Substitutions in a minibinder against a bacterial nucleic acid-binding protein

The binder covered a mostly helical surface of its target, a bacterial nucleic acid-binding protein. Two helices near the target's N-terminus, the short loop between them and a helix from later in the chain formed the bulk of this site, a hydrophobic patch with charged residues around its rim.

Target sequence: MSLFVLDTDTLTLWLRGHPRVCERIAAHDPSELCTTIVTIEEMLRGWYTQIRRAKSDLQIARAYASLQQTLQIAARLRVLAFDQAAIQRFNELRARKLRVGANDLKIAAIALENQAFLVTRNQSDFQQISDLALEDWSQ

Starting binder sequence: EAEFLNLEQAKEMYEKRVKKFKKKGKKMKEKGESTKQFEAHMLLVLGFLKFVIKMLEEEEAAQ

Predicted starting complex, target first:
Amino acid sequence: MSLFVLDTDTLTLWLRGHPRVCERIAAHDPSELCTTIVTIEEMLRGWYTQIRRAKSDLQIARAYASLQQTLQIAARLRVLAFDQAAIQRFNELRARKLRVGANDLKIAAIALENQAFLVTRNQSDFQQISDLALEDWSQ
Amino acid sequence: EAEFLNLEQAKEMYEKRVKKFKKKGKKMKEKGESTKQFEAHMLLVLGFLKFVIKMLEEEEAAQ
Repeated sequence: MSLFVLDTDTLTLWLRGHPRVCERIAAHDPSELCTTIVTIEEMLRGWYTQIRRAKSDLQIARAYASLQQTLQIAARLRVLAFDQAAIQRFNELRARKLRVGANDLKIAAIALENQAFLVTRNQSDFQQISDLALEDWSQ
Repeated sequence: EAEFLNLEQAKEMYEKRVKKFKKKGKKMKEKGESTKQFEAHMLLVLGFLKFVIKMLEEEEAAQ
């Protein structure tokens, strides 16, 4: 049984109705699907920014609807922790001084600690982490 | 090219998923399998598609 960690970009494509991502998520066994608390944090931060920047009633409503949908994802999809083991792994990855952002390294560390595939569009950055299995569900 | 669902496509995907979930749910009940995790997944997927449909309908109404 394989475990697939959906990263922030993949979940964002899902929320926006990307047909290939929608099909892949719907087709997988629910026990195979998860995301990370770091991804949930990133999504919430993004919606908060959009709420601050909204210029119309429609934009306000869409931003809050997206926030509410993110909470539904967090309630129904398995959310992996950024716990002490994942933090240790993150520190080891960070020490390698890769050209990969801190949140992406946290997500990779969580995926590695759970022996999971990371589902991402950012193959080039994550390929620097040789132990990490990758898929792109937007293709 | 990246392509996102339009309203018609989102409604079609919703109906297709409803049919597939009903079929799978029936099979699980016939086998005596627990349906709790399946139902949570179904609610997530169908709720998401209803969310997309609602957003697209509001977009059309605002024009």

Binding was never measured; all structures and outcomes described here were computed.

The 63-residue starting design used three segments. In its N-terminal loop, F4 and L5 lay along the target loop around G17 and H18. In helix 1, M13, K16 and R17 gathered around target E23. Helix 2 ran across the site, from binder H41 at target I25 and P30, through binder L44 and F48 at target W14, to binder M55 at target R62. Each mutant was made from the best design so far, the incumbent, and compared with it. Substitutions always refer to the binder.

1. Carrying E3->D/L44->P/V45->A, the modelled complex appeared less stable than that of the starting design, which was retained. Binder L44 had rested against target W14, I73 and R76, and V45 against target A26, while E3 only grazed target H18 and P19. The mutant could not be placed reliably. Proline lacks the backbone NH that a helix needs and may have distorted helix 2, but its effect was not separated from that of the two shortened side chains.

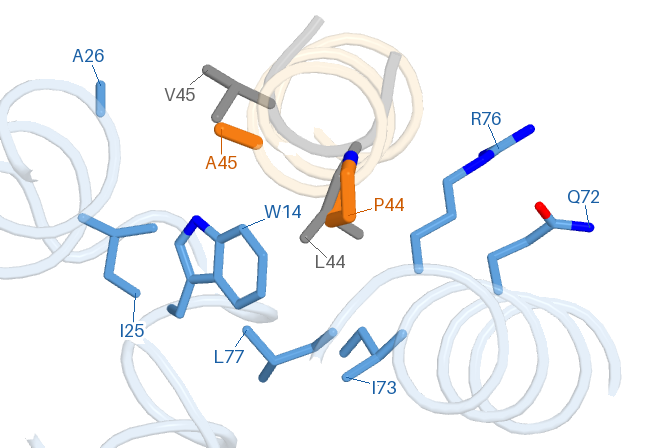
L44->P/V45->A laid onto the earlier design's pose, with old side chains in gray, new ones in orange and target residues, including W14, A26, I73 and R76, in blue. Each close-up shows one of several predicted models, with close polar atoms joined by dashes; the text goes by what most predictions agree on, which may be fewer bonds.

2. The predicted affinity for R17->F was greatly improved. In helix 1, arginine had formed a salt bridge with target E23 and touched target A26; phenylalanine lay against both. The ring probably covered the alanine methyl group and the aliphatic part of the glutamate more effectively, and the salt bridge may have been dispensable because binder K16 also paired with target E23. This mutant became the incumbent.

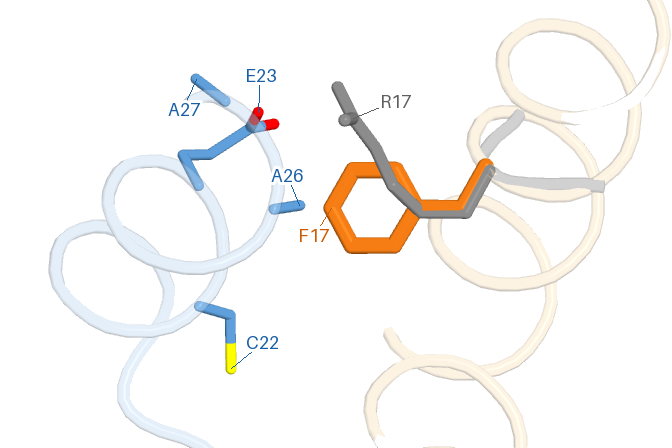
R17->F beside target C22, E23, A26 and A27.

3. With M13->Q/L43->T, predicted binding improved markedly. Binder M13 had contacted target P19, C22 and E23, whereas glutamine kept to P19 and hydrogen-bonded to its backbone. In helix 2, L43 had brushed target R76, and threonine made no consistent contact. Binder F17, F21 and L44 gained contacts with target C22, A26 and Q72, respectively, while binder F4 and L5 let go of target G17. Neither substitution could be credited alone, and both were carried forward.

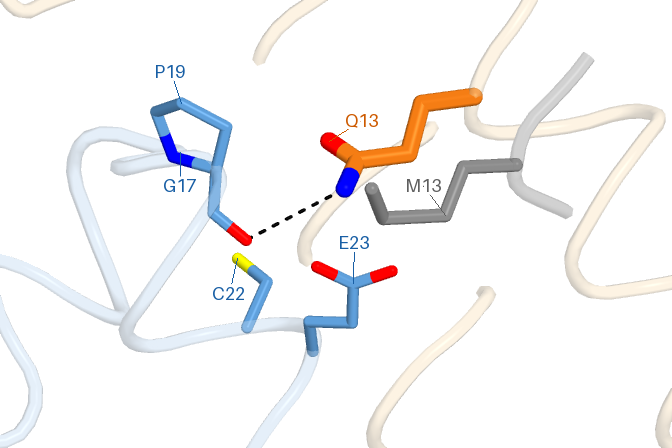
M13->Q with target G17, P19, C22 and E23.

4. Mutant F17->R/L44->S behaved in the prediction as a severely compromised binder and was dropped. Binder F17 had covered target C22, E23 and A26, and L44 had met target W14, Q72 and R76. No dependable bound structure emerged. Undoing the favorable substitution at position 17 probably contributed, and a small polar serine would be expected to cover target W14 poorly.

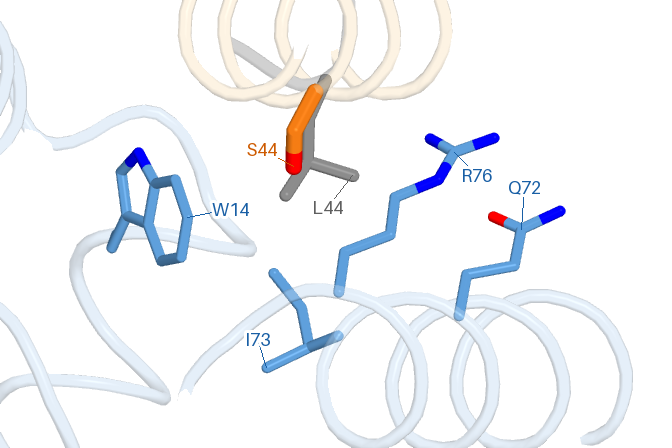
L44->S with target W14, Q72, I73 and R76.

5. In short, L5->M was predicted to bind much worse, and the incumbent stood. In the N-terminal loop, methionine kept leucine's contact with target P19 and added one with target G17, so the local contacts did not explain the decline. Losses elsewhere may have mattered: binder Q13 gave up its hydrogen bond to target P19, and binder F21 and F48 parted from target A26 and Q72, respectively.

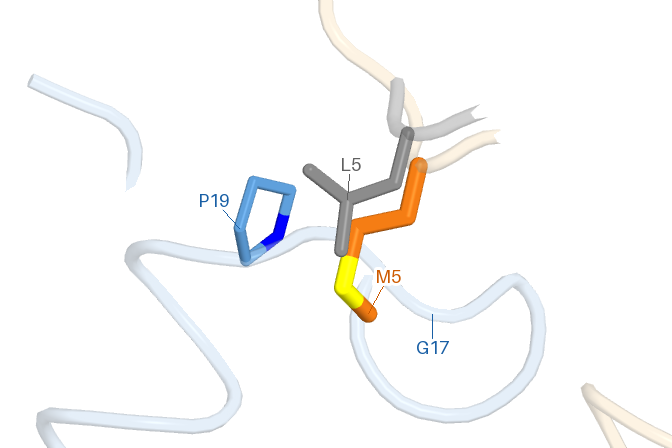
L5->M next to target G17 and P19.

6. Computed binding under A40->P was strongly impaired, and the substitution was rejected. Binder A40 had made only glancing contact with target R76, yet the mutant had no well-defined position on the target. With so little contact to lose, the likelier cause was disruption of helix 2 just ahead of binder H41 and L44.

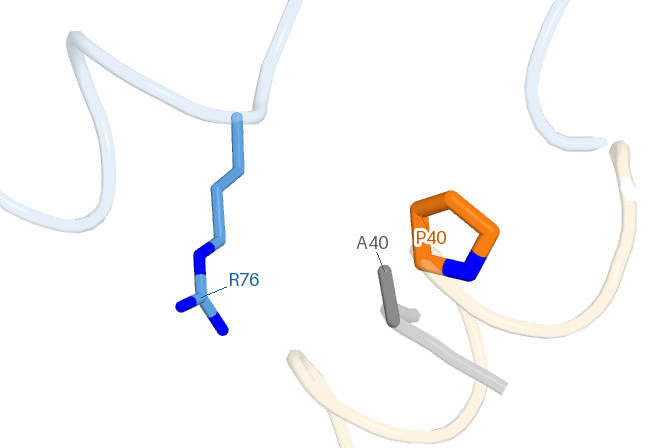
A40->P near target R76.

7. Carrying F4->Y/K16->I/L44->Y, the predicted complex appeared far less stable than the incumbent's, and none of these substitutions was kept. Binder F4 had nestled among target L13, R16 and H18, K16 had paired with target E23, and L44 had adjoined target W14, Q72 and R76. The new contacts could not be established. An added hydroxyl at position 4, the missing charge at 16 or a bulky ring at 44 could each have contributed.

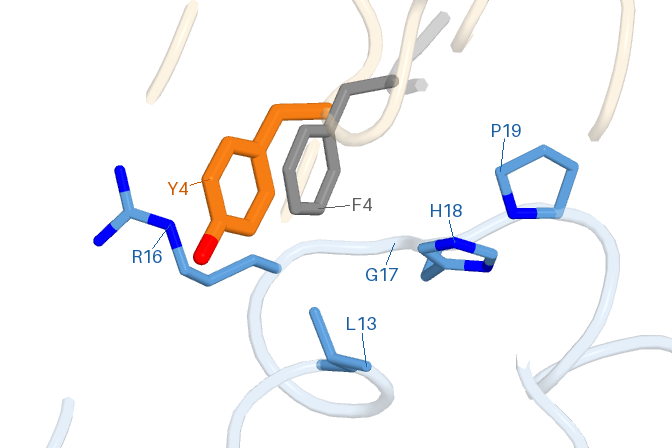
F4->Y among target L13, R16, G17, H18 and P19.

8. The expected affinity for F48->W was severely compromised, leaving the incumbent in place. From helix 2, F48 had spanned target W14 and L15 on one helix and target Q69, Q72 and I73 on another. The tryptophan mutant yielded no trustworthy binding geometry, suggesting that the larger indole fitted poorly in this central space.

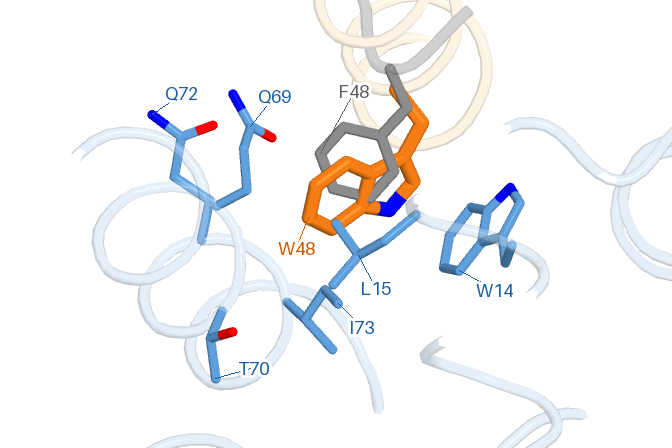
F48->W with target W14, L15, Q69, Q72 and I73.

9. With E3->D/H41->F, modelled binding weakened sharply, and the mutant was set aside. In the incumbent, E3 hydrogen-bonded to target H18 and formed a salt bridge with target R121, while H41 lay against target I25 and P30 and hydrogen-bonded to the I25 backbone. The mutant's placement was uncertain. A phenylalanine side chain cannot supply that bond, and aspartate has less reach than glutamate, so either substitution may have been responsible.

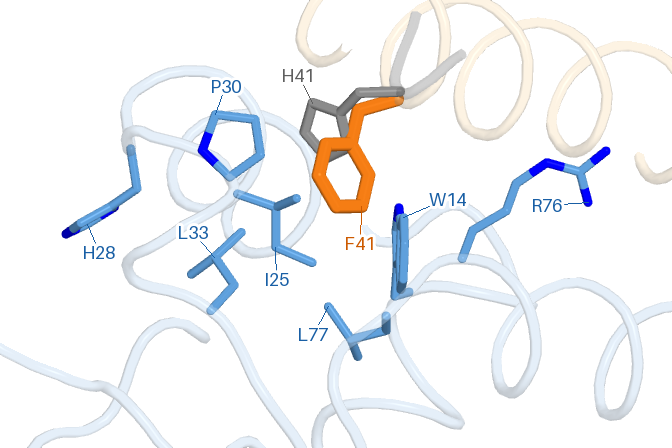
H41->F with target residues including I25, H28, P30 and L33.

10. Mutant Q13->M/S34->D/M55->Q behaved as a compromised binder in the prediction and was not kept. Methionine at 13 traded the hydrogen bond to target P19 for renewed contact with target C22 and E23, and binder F4 and L5 returned to target G17. Loop position 34 had no lasting target contact in either form. Binder M55 had engaged target R62 through packing and a backbone hydrogen bond, whereas glutamine only skimmed target R62 and A65. That loosening was one possible cause, but the contacts did not single out a substitution.

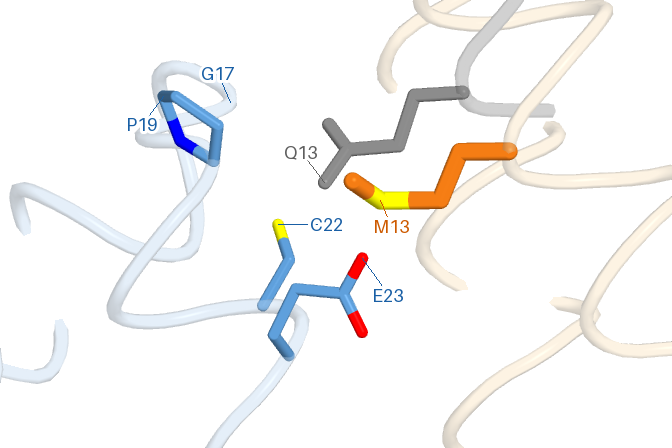
Q13->M with target G17, P19, C22 and E23.

11. For V45->N, the prediction came down to much worse binding, and valine was retained. In helix 2, valine had sat against target A26. Asparagine instead hydrogen-bonded to target W14 and the backbone of target C22, but the hydrogen bonds from binder E3 to target H18 and from binder Q13 to target P19 disappeared, as did the contact of binder F17 with target A26. The new bonds apparently did not repay the cost of placing an amide in a nonpolar spot and disturbing other contacts.

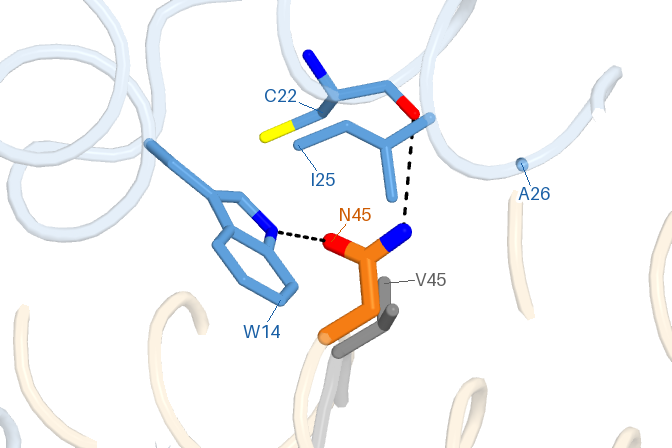
V45->N beside target W14, C22, I25 and A26.

12. Predicted binding under F48->I was preserved. Isoleucine held phenylalanine's contacts with target W14, L15, Q69 and I73, though not Q72. Binder L44 shifted from target Q72 to I73, and binder F51 picked up target L15 and S66. An aromatic ring therefore seemed unnecessary at position 48, but without a gain the incumbent remained.

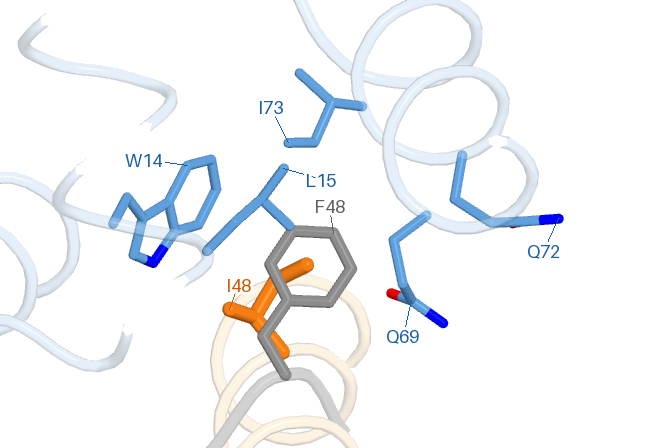
F48->I with target W14, L15, Q69, Q72 and I73.

13. Carrying L5->M/F48->N, the modelled complex appeared about as stable as that of the incumbent, which was retained. Binder M5 again touched target G17 and P19. Asparagine at 48 gave up most of the ring's packing but stayed against target W14, hydrogen-bonding to its backbone and to target Q69. Binder L44 moved from target Q72 to I73 and L77. Because L5->M alone had been strongly unfavorable, F48->N appeared to compensate for it, perhaps through these polar contacts.

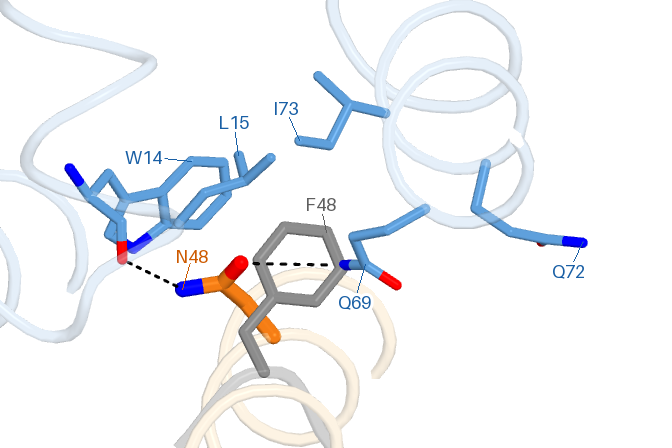
F48->N with target W14, L15, Q69, Q72 and I73.

14. The computed affinity for L5->M/F48->N/E58->A was essentially unaltered, and the incumbent did not change. Binder M5 and N48 made the same contacts as in the preceding mutant. Near the end of helix 2, E58 had formed a salt bridge with target R62, whereas alanine merely brushed target L58. The similar outcome with and without E58->A suggested that this peripheral salt bridge contributed little.

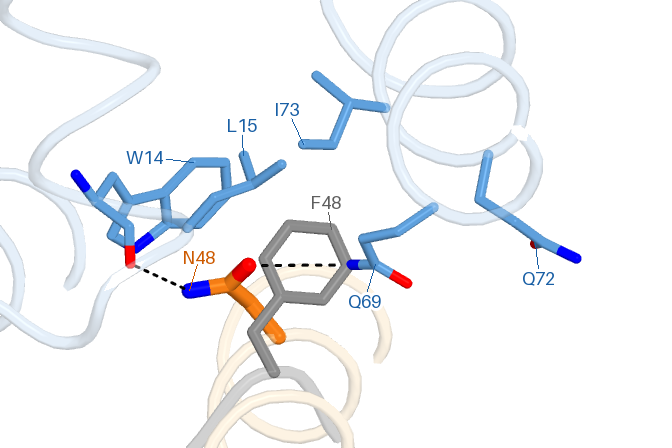
F48->N amid target W14, L15, Q69, Q72 and I73.

15. With A2->E/Q13->M/F48->N, predicted binding improved. Binder A2 had made no persistent contact, but glutamate hydrogen-bonded to target H18 and formed a salt bridge with target R121, taking over both roles from binder E3. Methionine at 13 replaced glutamine's hydrogen bond with broader packing across target P19, C22 and E23. Asparagine at 48 again exchanged the ring's wide contacts for packing against target W14 and a hydrogen bond to its backbone. Binder F4 and L5 regained target G17, with L5 bonding backbone to backbone. The individual contributions were unresolved, and all three substitutions entered the new incumbent.

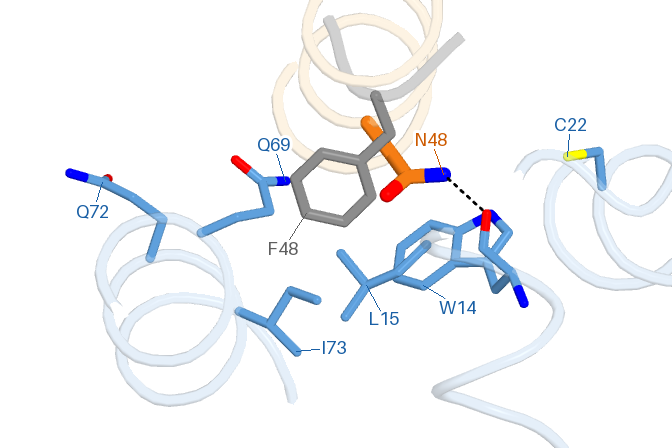
F48->N with target W14, L15, C22, Q69, Q72 and I73.

16. Mutant E2->G/M55->Q/E58->A was predicted to behave much like the incumbent and was not adopted. Glycine at 2 lost the bonds to target H18 and R121. Glutamine at 55 reduced methionine's hold on target R62 and A65 to a light touch, and position 58 only grazed target L58 before and after. These contacts at the ends of the interface seemed to matter little, although opposing effects could have cancelled.

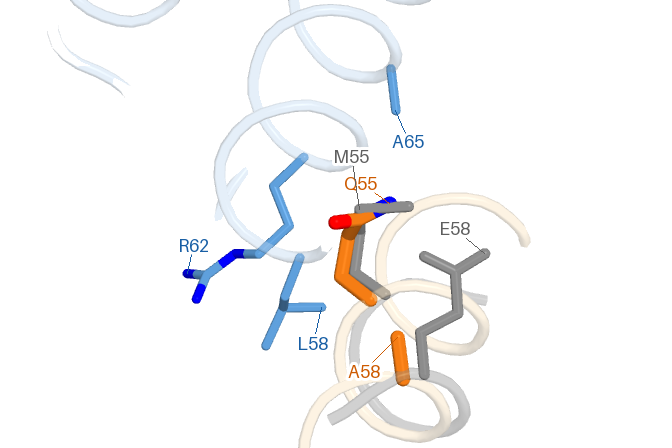
M55->Q/E58->A near target L58, R62 and A65.

17. In brief, L5->I was expected to bind worse, so leucine stayed. Binder L5 had lain against target G17 and P19 and shared a main-chain hydrogen bond with G17. Isoleucine kept only the G17 packing, and binder F4 and M13 lost contact with target G17 and E23, respectively. Branching close to the backbone may have shifted the loop, a cost that a new hydrogen bond from binder N48 to target Q69 apparently did not offset.

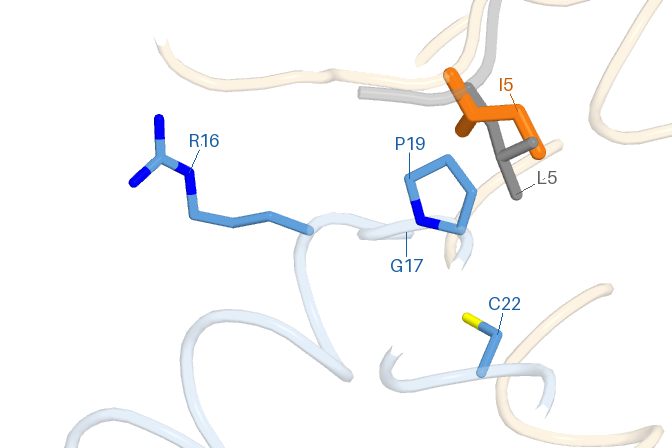
L5->I beside target R16, G17, P19 and C22.

18. Modelled binding under L5->I/L44->R was severely impaired, and the mutant was discarded. Binder I5 again touched only target G17. Binder L44 had contacted target W14, I73, R76 and L77; arginine kept W14 and R76 and hydrogen-bonded to the R76 backbone, but lost the two aliphatic partners. Binder F4 also came away from target L13, G17 and H18. The decline exceeded that of L5->I alone, suggesting that a long, charged side chain suited this hydrophobic patch poorly.

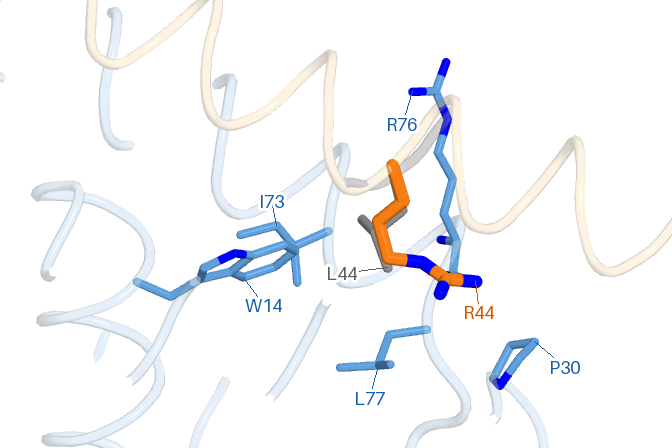
L44->R with target W14, P30, I73, R76 and L77.

19. Carrying K16->H/N48->W, the computed complex appeared far less stable than the incumbent's, and neither substitution was kept. Histidine at 16 lost lysine's salt bridge with target E23 and found no regular partner. Tryptophan at 48 preserved the hydrogen bond to the target W14 backbone and spread onto target L15, G17 and C22, while binder M13, F17 and Q37 lost target E23, C22 and P30, respectively. Crowding by the indole would agree with mutant 8, although the lost salt bridge may also have counted.

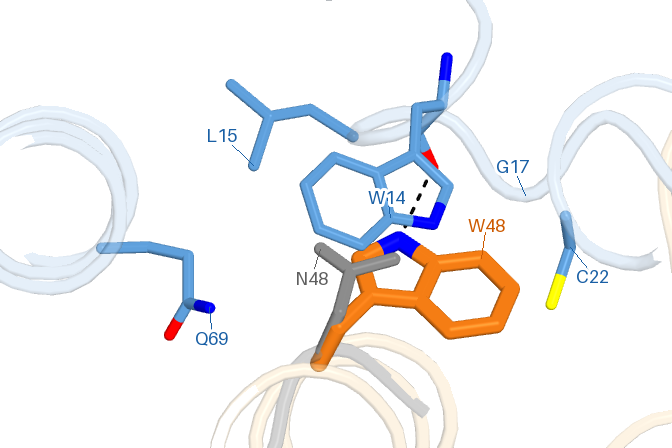
N48->W with target W14, L15, G17, C22 and Q69.

The best design overall was mutant 15, which differed from the start by A2->E/R17->F/L43->T/F48->N. It was predicted to bind far better than the starting design, and its interface was modelled with confidence.

Final binder sequence: EEEFLNLEQAKEMYEKFVKKFKKKGKKMKEKGESTKQFEAHMTLVLGNLKFVIKMLEEEEAAQ

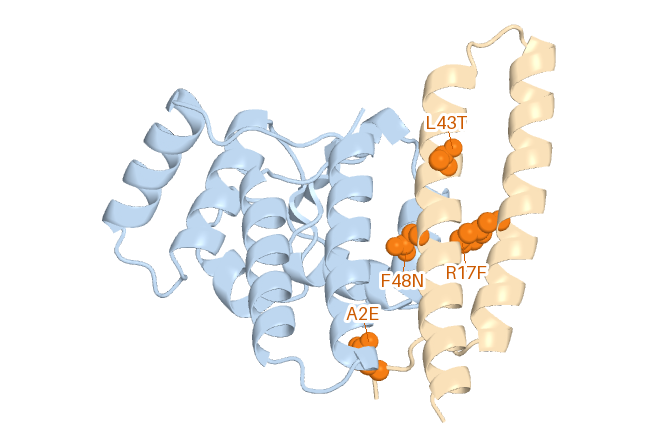
The whole final complex, with the target in pale blue, the binder in pale orange and side chains that differ from the start as orange spheres.

Taken together, the predictions favored a binder with a closely fitted, largely nonpolar center: phenylalanine at 17 over target C22, E23 and A26, leucine at 44 against target W14, I73, R76 and L77, and valine at 45 against target A26. Position 48 accepted phenylalanine, isoleucine or an asparagine bonded to the target W14 backbone. Leucine was preferred at 5, where the binder loop met target G17 and P19. The best design also kept F4 against target L13, R16 and H18, K16 paired with target E23, and H41 bonded to the target backbone at I25 and H28, although none of these was varied alone. Methionine and glutamine at 13 each appeared in an improved mutant, and the outlying contacts at 2, 55 and 58 seemed more negotiable. The predictions disfavored proline within helix 2, tryptophan at 48, arginine at 44 and asparagine at 45, the last two despite the new hydrogen bonds they formed.